# A minibinder against a YCII-related domain

An arginine on a helix of the target stood out in this site, drawing hydrogen bonds from both the first helix and the C-terminal tail of the starting binder. The target was a YCII-related domain-containing protein from Saprolegniaceae, and the binder was a 70-residue miniprotein with three helices. All structures and binding effects described here were computed, and none was measured.

Target sequence: MNVHRVAARALSTVPTMRPLWMLRYTYVDGMLHKRDPFRKAHLEHIGKWTANTGFQPKLLMAGAFADPVDGAAFIFEAESPAIVEDFAKKDPYVANDLVTSFDVRQYNVVEFKKAP

Starting binder: NGLSKEEQYRKYLEILNRLAAEVPDGQAALSDDEFIEQLRRETVAVYVANGLSADDAEAAWKDANDTFAF

A model of the two together, with the target as the first chain:
């Protein structure tokens, strides 16, 4: 094995690193009951951000914690944390005091997947 | 024998995503109360159609709706 082939393989196998943002919510007690009046509006809010394409900021993943159900995490592709903070502030769950706190942190991701 | 838990969750999420996605022009949107009830009704109906008893379908609906609490 000569040196130029090793260097080329190393560059071609390095996973793509892209900076993402994790938004975390802490839910109020009784969230599973209290959210019902706001769940449709919340899902519509999410839908606007999952529909974005190209270089637009977009929501890539959303999930809720379990055992207990006391919060959620959302993964965004965005240029800055301010964009993600704007999403949170306009979320019906936050606006209606169902989220006691949220934070936004940079989340540097490596993807490990095969080509199609 | 009915649906696996994973199949139950997938069917719930398909219904959830469809109901949340759009209202055709000129048609009334579901109210927030109607949305939750329609989600329940359709989910339970799909579970029963796939072999769950009515009681098991209601329990599976509640489990799915609580699990995906984002």
């Amino acid at each position: 094995m000569n040196v130029h082939r090793v260097a080329a393989r190393a560059l071609s196998t390095v996973p793509t690193m892209r900076p993402l943002w994790m938004l975390r919510y802490t839910y109020v007690d009784g969230m599973l009951h209290k959210r019902d009046p706001f769940r449709k509006a919340h899902l519509e809010h999410i839908g606007k951000w999952t529909a974005n394409t190209g270089f637009q900021p977009k929501l890539l993943m959303a999930g809720a914690f379990a055992d207990p159900v006391d919060g959620a995490a959302f993964i965004f592709e965005a240029e800055s944390p301010a964009i993600v903070e704007d999403f949170a502030k306009k979320d019906p769950y936050v606006a209606n005091d169902l989220v006691t706190s949220f934070d936004v942190r940079q989340y540097n991701v490596v993807e490990f997947k095969k080509a199609p | 024998n009915g649906l696996s838990k994973e199949e139950q969750y997938r069917k719930y999420l398909e219904i959830l995503n469809r109901l949340a996605a759009e209202v055709p022009d000129g048609q009334a949107a579901l109210s927030d109360d109607e949305f939750i009830e329609q989600l329940r009704r359709e989910t339970v109906a799909v579970y029963v159609a796939n072999g769950l008893s009515a009681d098991d379908a209601e329990a599976a609906w509640k489990d799915a709706n609580d699990t995906f609490a984002f």

That arginine was the target's Arg39. Nearby, the target's Leu43 met the binder's Leu16, Ala20, Phe35 and Phe70. Binder helix 2 lay along target residues 36 to 43, and the tail reached strand residues Tyr27, Ala62 and Gly63. All mutations were in the binder, and each variant was compared with its parent, the best design up to that point.

## 1. Leucine 16 to phenylalanine, alanine 29 to valine

With leucine 16 changed to phenylalanine and alanine 29 to valine, predicted binding was weaker than the parent's. Leu16, in helix 1, had packed against the target's Leu43, while Ala29, in a loop, had only grazed the target's Lys40. The variant could not be placed reliably. Both mutations added bulk, but neither could be blamed individually, and the starting design remained the parent.

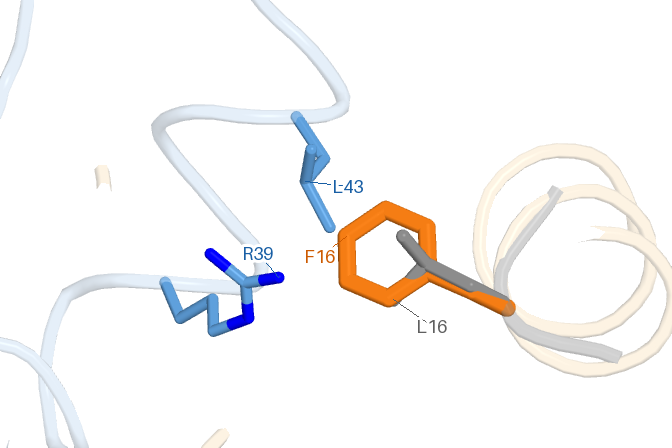
Leucine 16 to phenylalanine, laid onto the parent's pose near target Arg39 and Leu43, with the old side chain gray, the new one orange and target residues blue. Only one of the repeated predictions is pictured each time, with dashes for its possible hydrogen bonds; the text goes by what most predictions agree on, which may be fewer bonds.

## 2. Leucine 16 to tyrosine, alanine 69 to valine

There was reason to expect that leucine 16 to tyrosine, together with alanine 69 to valine, would weaken binding. In the parent, the backbone of Ala69 in the tail hydrogen-bonded to the target's Tyr27. No dependable binding pose emerged for the variant, and it was dropped. A ring beside the target's Leu43 or a branched residue in the tail could each have caused crowding.

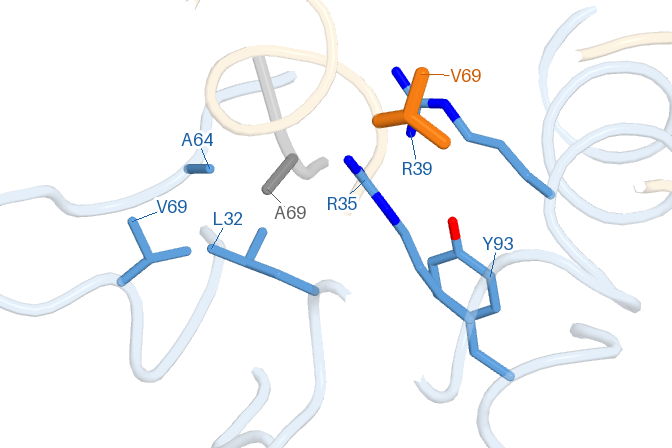
Alanine 69 to valine, laid onto the parent's pose near target Arg35, Arg39 and Ala64.

## 3. Isoleucine 36 to threonine

The thing to know about isoleucine 36 to threonine was that it strengthened the predicted interaction. In helix 2, Ile36 had rested against the target's Asp36 and Arg39, whereas threonine touched only the aspartate. The binder's Asn65 gained a hydrogen bond to that arginine, and the backbone of Phe70 lost one. A small polar side chain probably suited these charged neighbours better than a hydrocarbon. This variant became the parent.

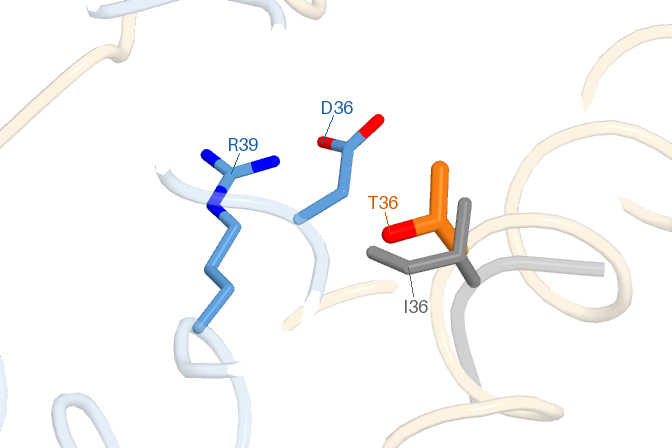
Isoleucine 36 to threonine beside target Asp36 and Arg39.

## 4. Phenylalanine 35 to tryptophan

With phenylalanine 35 mutated to tryptophan, modelled binding fell below the parent's. Phe35, in helix 2, had lain against the target's Lys40 and Leu43. The tryptophan variant had no convincing placement on the target, perhaps because the larger indole did not fit that space. Phenylalanine was retained.

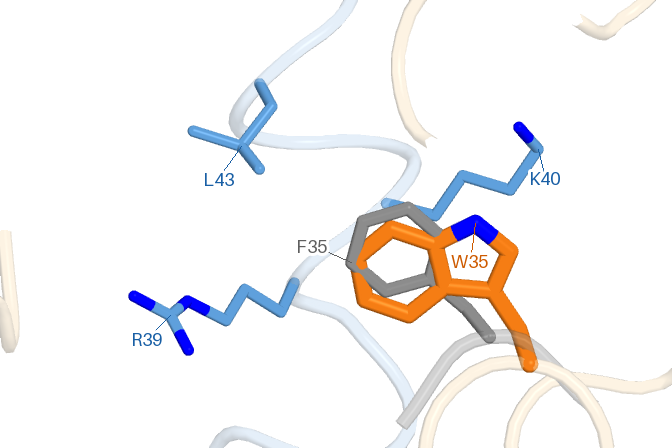
Phenylalanine 35 to tryptophan near target Arg39, Lys40 and Leu43.

## 5. Leucine 16 to alanine

There was reason to expect that leucine 16 to alanine would make binding much weaker. Where leucine had covered part of the target's Leu43, alanine offered only a methyl group, and the complex could no longer be modelled with confidence. Alongside the earlier aromatic variants, each of which carried a second mutation, this suggested a position suited to a medium-sized hydrophobic side chain. Leucine stayed.

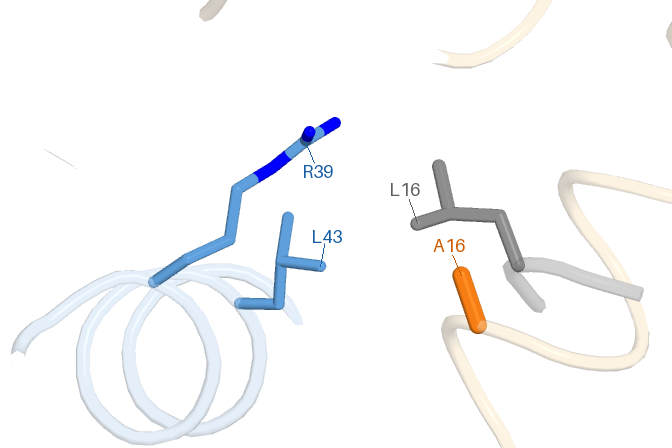
Leucine 16 to alanine near target Arg39 and Leu43.

## 6. Threonine 36 to glutamate

Threonine 36 to glutamate greatly weakened the predicted interaction. The binder's threonine had touched the target's Asp36, so the mutation put a negative charge beside another. Repulsion was a plausible cause, although the pose was too uncertain to show it. The parent was unchanged.

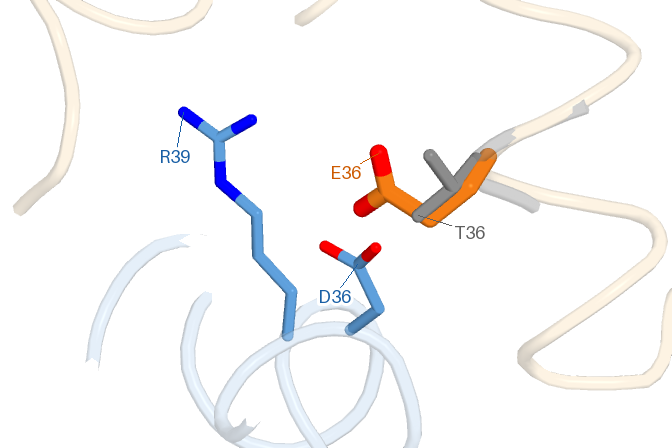
Threonine 36 to glutamate beside target Asp36 and Arg39.

## 7. Threonine 36 to lysine

With threonine 36 changed to lysine, computed binding was stronger than the parent's. Lysine still packed against the target's Asp36 and also formed a salt bridge with it, while the backbone of the binder's Phe70 gained a hydrogen bond to the target's His42. Charge complementarity fitted the whole series here: an acid was worst, a polar residue beat a hydrophobic one, and a base did best. Lys36 was carried forward.

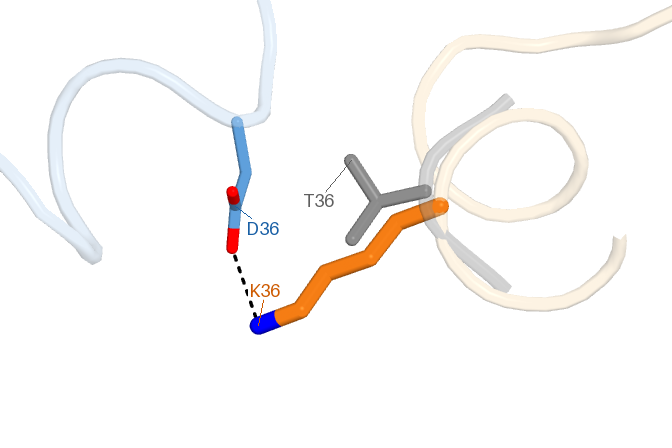
Threonine 36 to lysine beside target Asp36.

## 8. Aspartate 66 to glutamate

There was reason to expect that aspartate 66 to glutamate would weaken binding. Asp66, in helix 3, had leaned on the target's Leu32, and the longer glutamate reached the target's Val69 as well. However, the bond from the binder's Phe70 to the target's His42 disappeared. Pressing a longer acid against hydrophobic residues may have shifted the tail. Aspartate was kept.

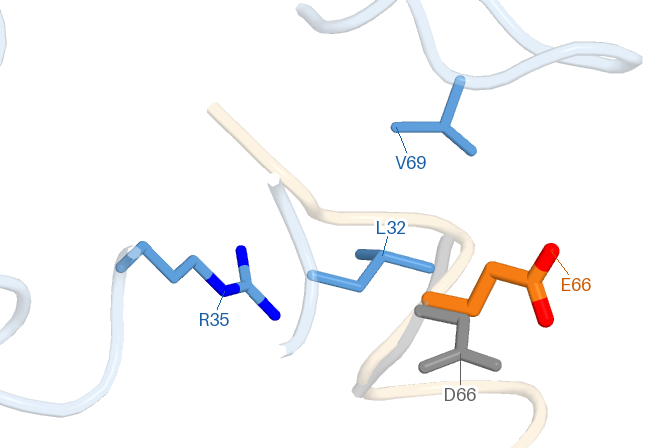
Aspartate 66 to glutamate near target Leu32, Arg35 and Val69.

## 9. Aspartate 32 to glutamate, phenylalanine 68 to valine

The thing to know about aspartate 32 to glutamate, combined with phenylalanine 68 to valine, was that the pair strengthened the modelled interaction. In helix 2, Asp32 had touched only the target's Pro37. Glutamate also packed against target Phe38 and Lys40 and hydrogen-bonded to the backbone of Arg39, Lys40 and Ala41, and the binder's Leu30 settled against that lysine. In the tail, Val68 kept the backbone bond to the target's Arg39 and added one to Arg35. This variant could not separate the two contributions, and both mutations entered the parent.

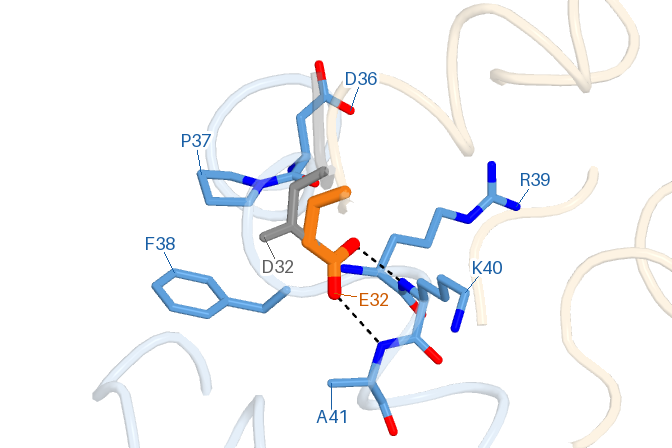
Aspartate 32 to glutamate beside target residues Asp36 through Ala41.

## 10. Asparagine 17 to phenylalanine

With asparagine 17 mutated to phenylalanine, predicted binding was much stronger than the parent's. Asn17, in helix 1, had made no lasting contact with the target. The new ring lay against the target's Leu43 and Ile46, which the binder's Phe70 also touched. The gain probably came from burying more of this hydrophobic patch using a previously idle position. This variant became the parent.

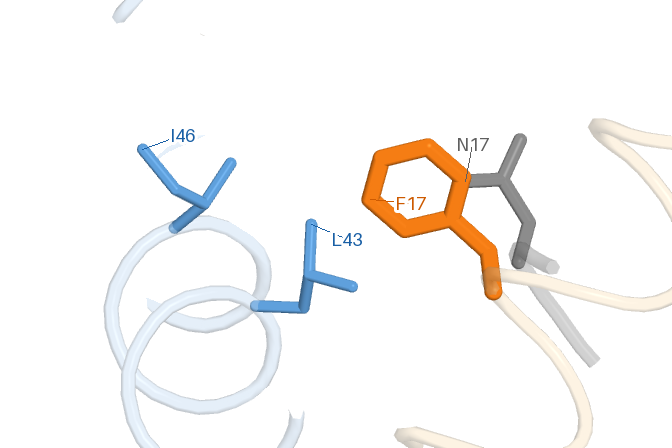
Asparagine 17 to phenylalanine beside target Leu43 and Ile46.

## 11. Glutamate 32 to aspartate

There was reason to expect that returning glutamate 32 to aspartate would weaken binding. The shorter acid touched only the target's Pro37, giving up the backbone hydrogen bonds, and the binder's Leu30 lost contact with the target's Lys40. Because Val68 remained, this isolated a contribution from Glu32, which was retained. Its extra methylene apparently let the carboxylate reach the start of a target helix, where exposed backbone amides make good partners for an acid.

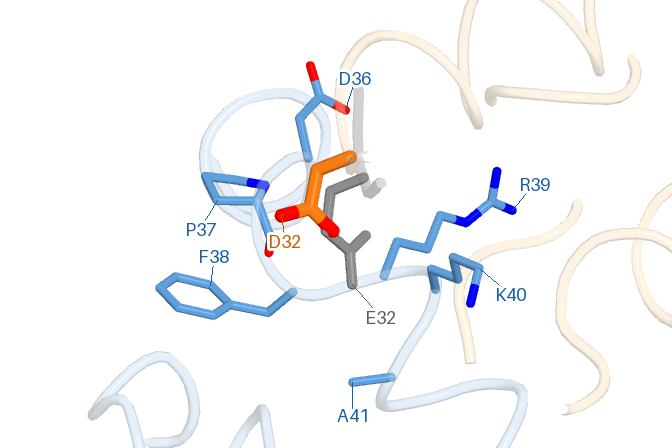
Glutamate 32 to aspartate beside target residues Asp36 through Ala41.

## 12. Alanine 69 to tryptophan

Alanine 69 to tryptophan sharply weakened the computed interaction. The binder's backbone at this position bonded to that of the target's Ala64 instead of to Tyr27. The binder's Val68 lost its bond to the target's Arg35, and Lys36 no longer packed against the target's Asp36. The bulky ring seemed to have displaced the tail, and alanine was kept.

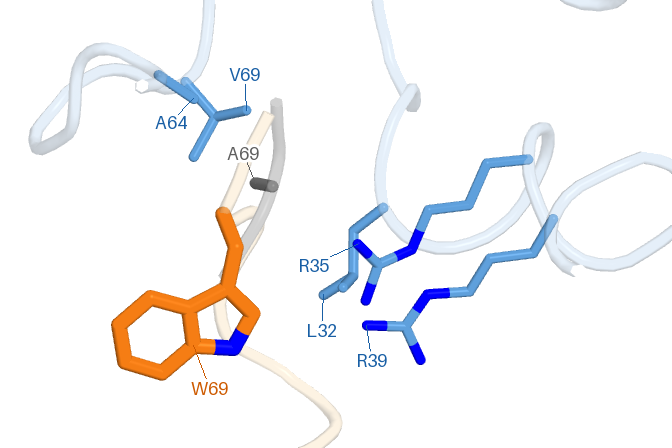
Alanine 69 to tryptophan near target Arg35, Arg39 and Ala64.

## 13. Aspartate 66 to serine

With aspartate 66 changed to serine, predicted binding was about the same as the parent's. Aspartate had packed against the target's Leu32, whereas serine only brushed target Leu32, Arg35 and Val69. The binder's Phe70 also lost contact with the target's Leu43. The acid thus appeared dispensable, with a smaller residue tolerated better than the longer glutamate. The parent kept Asp66.

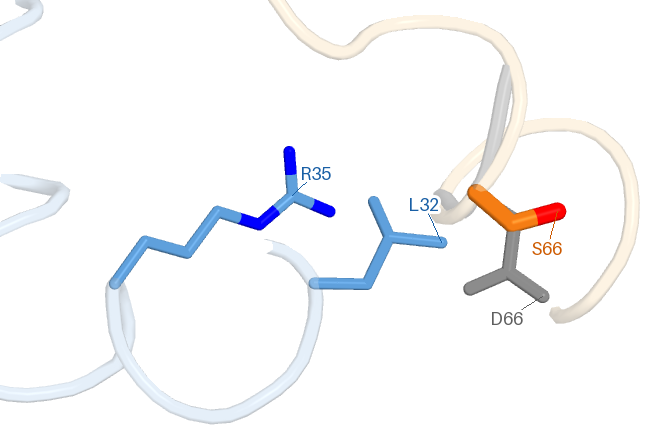
Aspartate 66 to serine near target Leu32 and Arg35.

## 14. Alanine 69 to aspartate

There was reason to expect that alanine 69 to aspartate would make binding far weaker. Aspartate formed a salt bridge with the target's Arg35 and both packed against and backbone-bonded to the target's Ala64. Yet the bond to the target's Tyr27 was gone, as were the contacts of binder Val68 with target Arg35 and binder Phe70 with target Phe74. As with tryptophan, a larger side chain seemed to pull the tail out of position, at a cost the salt bridge did not repay. Alanine stayed.

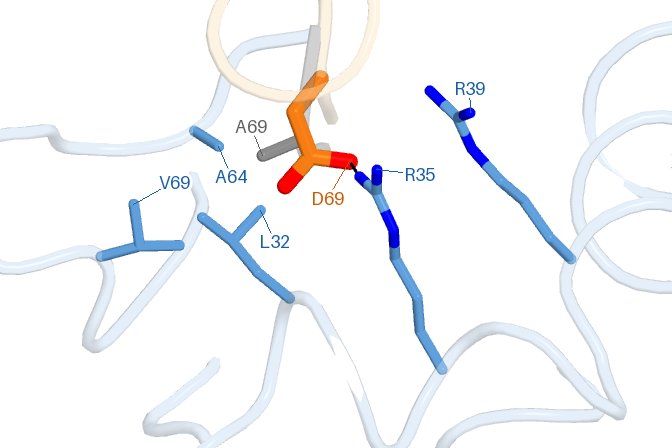
Alanine 69 to aspartate near target Arg35, Arg39 and Ala64.

## 15. Glutamate 32 to phenylalanine

The thing to know about glutamate 32 to phenylalanine was that it greatly weakened the predicted interaction. The ring touched the target's Asp36 and Pro37 but could not replace the carboxylate's hydrogen bonds. The backbones of binder Ala20 and Glu22 gained bonds to the target's Lys40, while binder Leu30, Lys36 and Phe70 each lost packing. This supported the inference that position 32 needed a hydrogen-bond acceptor with enough reach. Glutamate was retained.

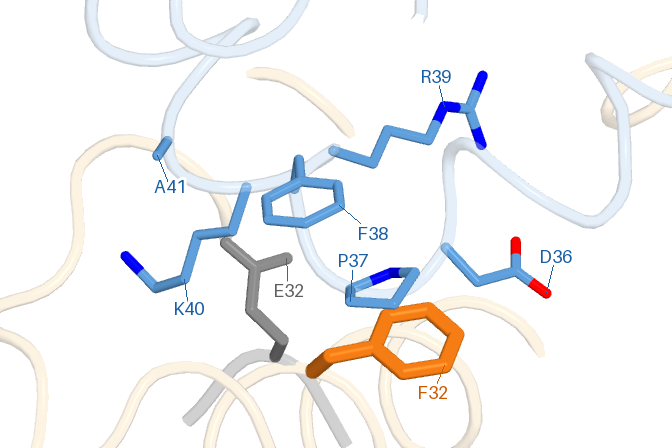
Glutamate 32 to phenylalanine beside target residues Asp36 through Ala41.

## 16. Glycine 2 to lysine

With glycine 2 mutated to lysine, modelled binding was essentially level with the parent's. Neither residue made a persistent contact from this N-terminal loop, so the added charge presumably had no partner on the target. The mutation was not adopted.

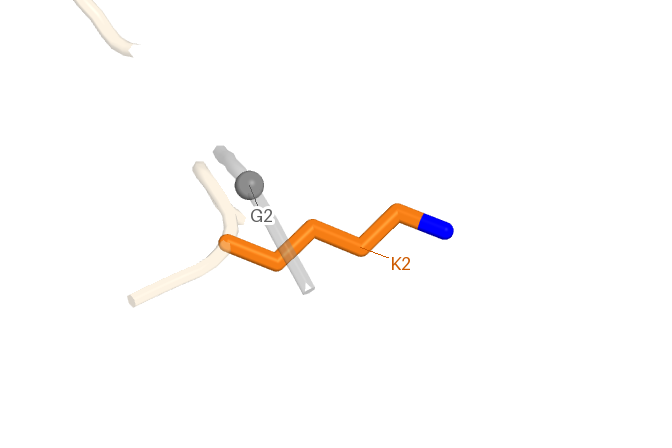
Glycine 2 to lysine, with no target residue close enough to be drawn.

## 17. Alanine 20 to histidine, alanine 29 to isoleucine

There was reason to expect that alanine 20 to histidine, together with alanine 29 to isoleucine, would make binding much weaker. His20, in helix 1, packed against the target's Leu43 as alanine had, and Ile29 still only skimmed the target's Lys40. The contacts therefore did not explain the loss, nor could it be assigned to either mutation. Both alanines stayed.

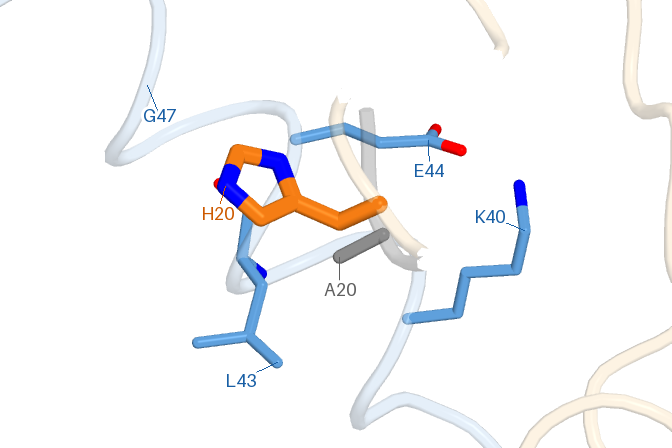
Alanine 20 to histidine near target Lys40, Leu43, Glu44 and Gly47.

## 18. Tyrosine 12 to phenylalanine

Tyrosine 12 to phenylalanine left the predicted interaction about where it was. Without the hydroxyl, this helix 1 residue lost its hydrogen bond to the target's Arg39 and made only slight contact. The backbones of binder Asn65 and Phe70 gained bonds to target Arg39 and Tyr27, respectively, which may have compensated, although Phe70 lost its packing against the target's Leu43. The parent kept tyrosine.

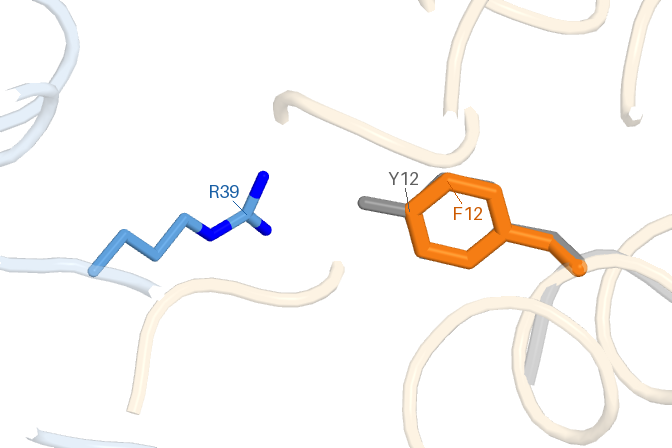
Tyrosine 12 to phenylalanine beside target Arg39.

## The resulting design

The best design was variant 10, which carried Phe17, Glu32, Lys36 and Val68. It had a confidently modelled interface and was predicted to bind far better than the starting design.

Final binder: NGLSKEEQYRKYLEILFRLAAEVPDGQAALSEDEFKEQLRRETVAVYVANGLSADDAEAAWKDANDTVAF

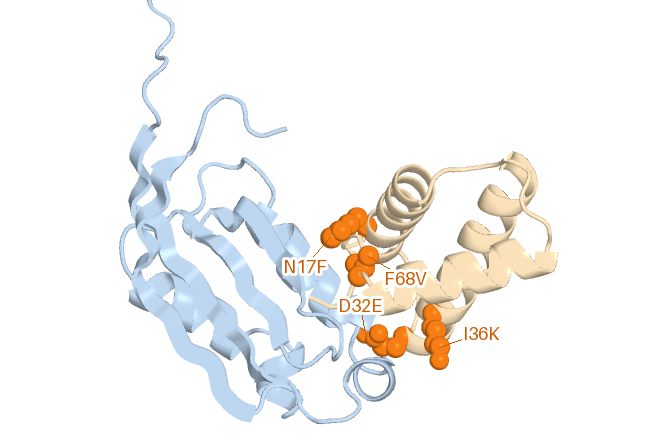
The final complex, with the target pale blue, the binder pale orange and the side chains that differ from the start as orange spheres.

## What the predictions favored

The predictions favored hydrophobic cover over the target's Leu43 and Ile46, provided by binder Leu16, Phe17, Ala20, Phe35 and Phe70. Phenylalanine at position 17 brought the largest gain, whereas shrinking Leu16 or enlarging Phe35 was unfavorable.

In binder helix 2, they favored glutamate at position 32, long enough to reach the target backbone from Arg39 to Ala41, and lysine at position 36, opposite the target's Asp36. Aspartate or phenylalanine at the former and glutamate at the latter were choices to avoid.

The binder's tail bonded through its backbone to target Tyr27, Arg35, Arg39 and His42, and the models preferred it undisturbed, with alanine at position 69 and no lengthening of Asp66. Val68 was never tested alone. The hydroxyl of the binder's Tyr12 and the charge of Asp66 appeared optional, and a new salt bridge was no advantage when the tail's existing contacts were lost with it.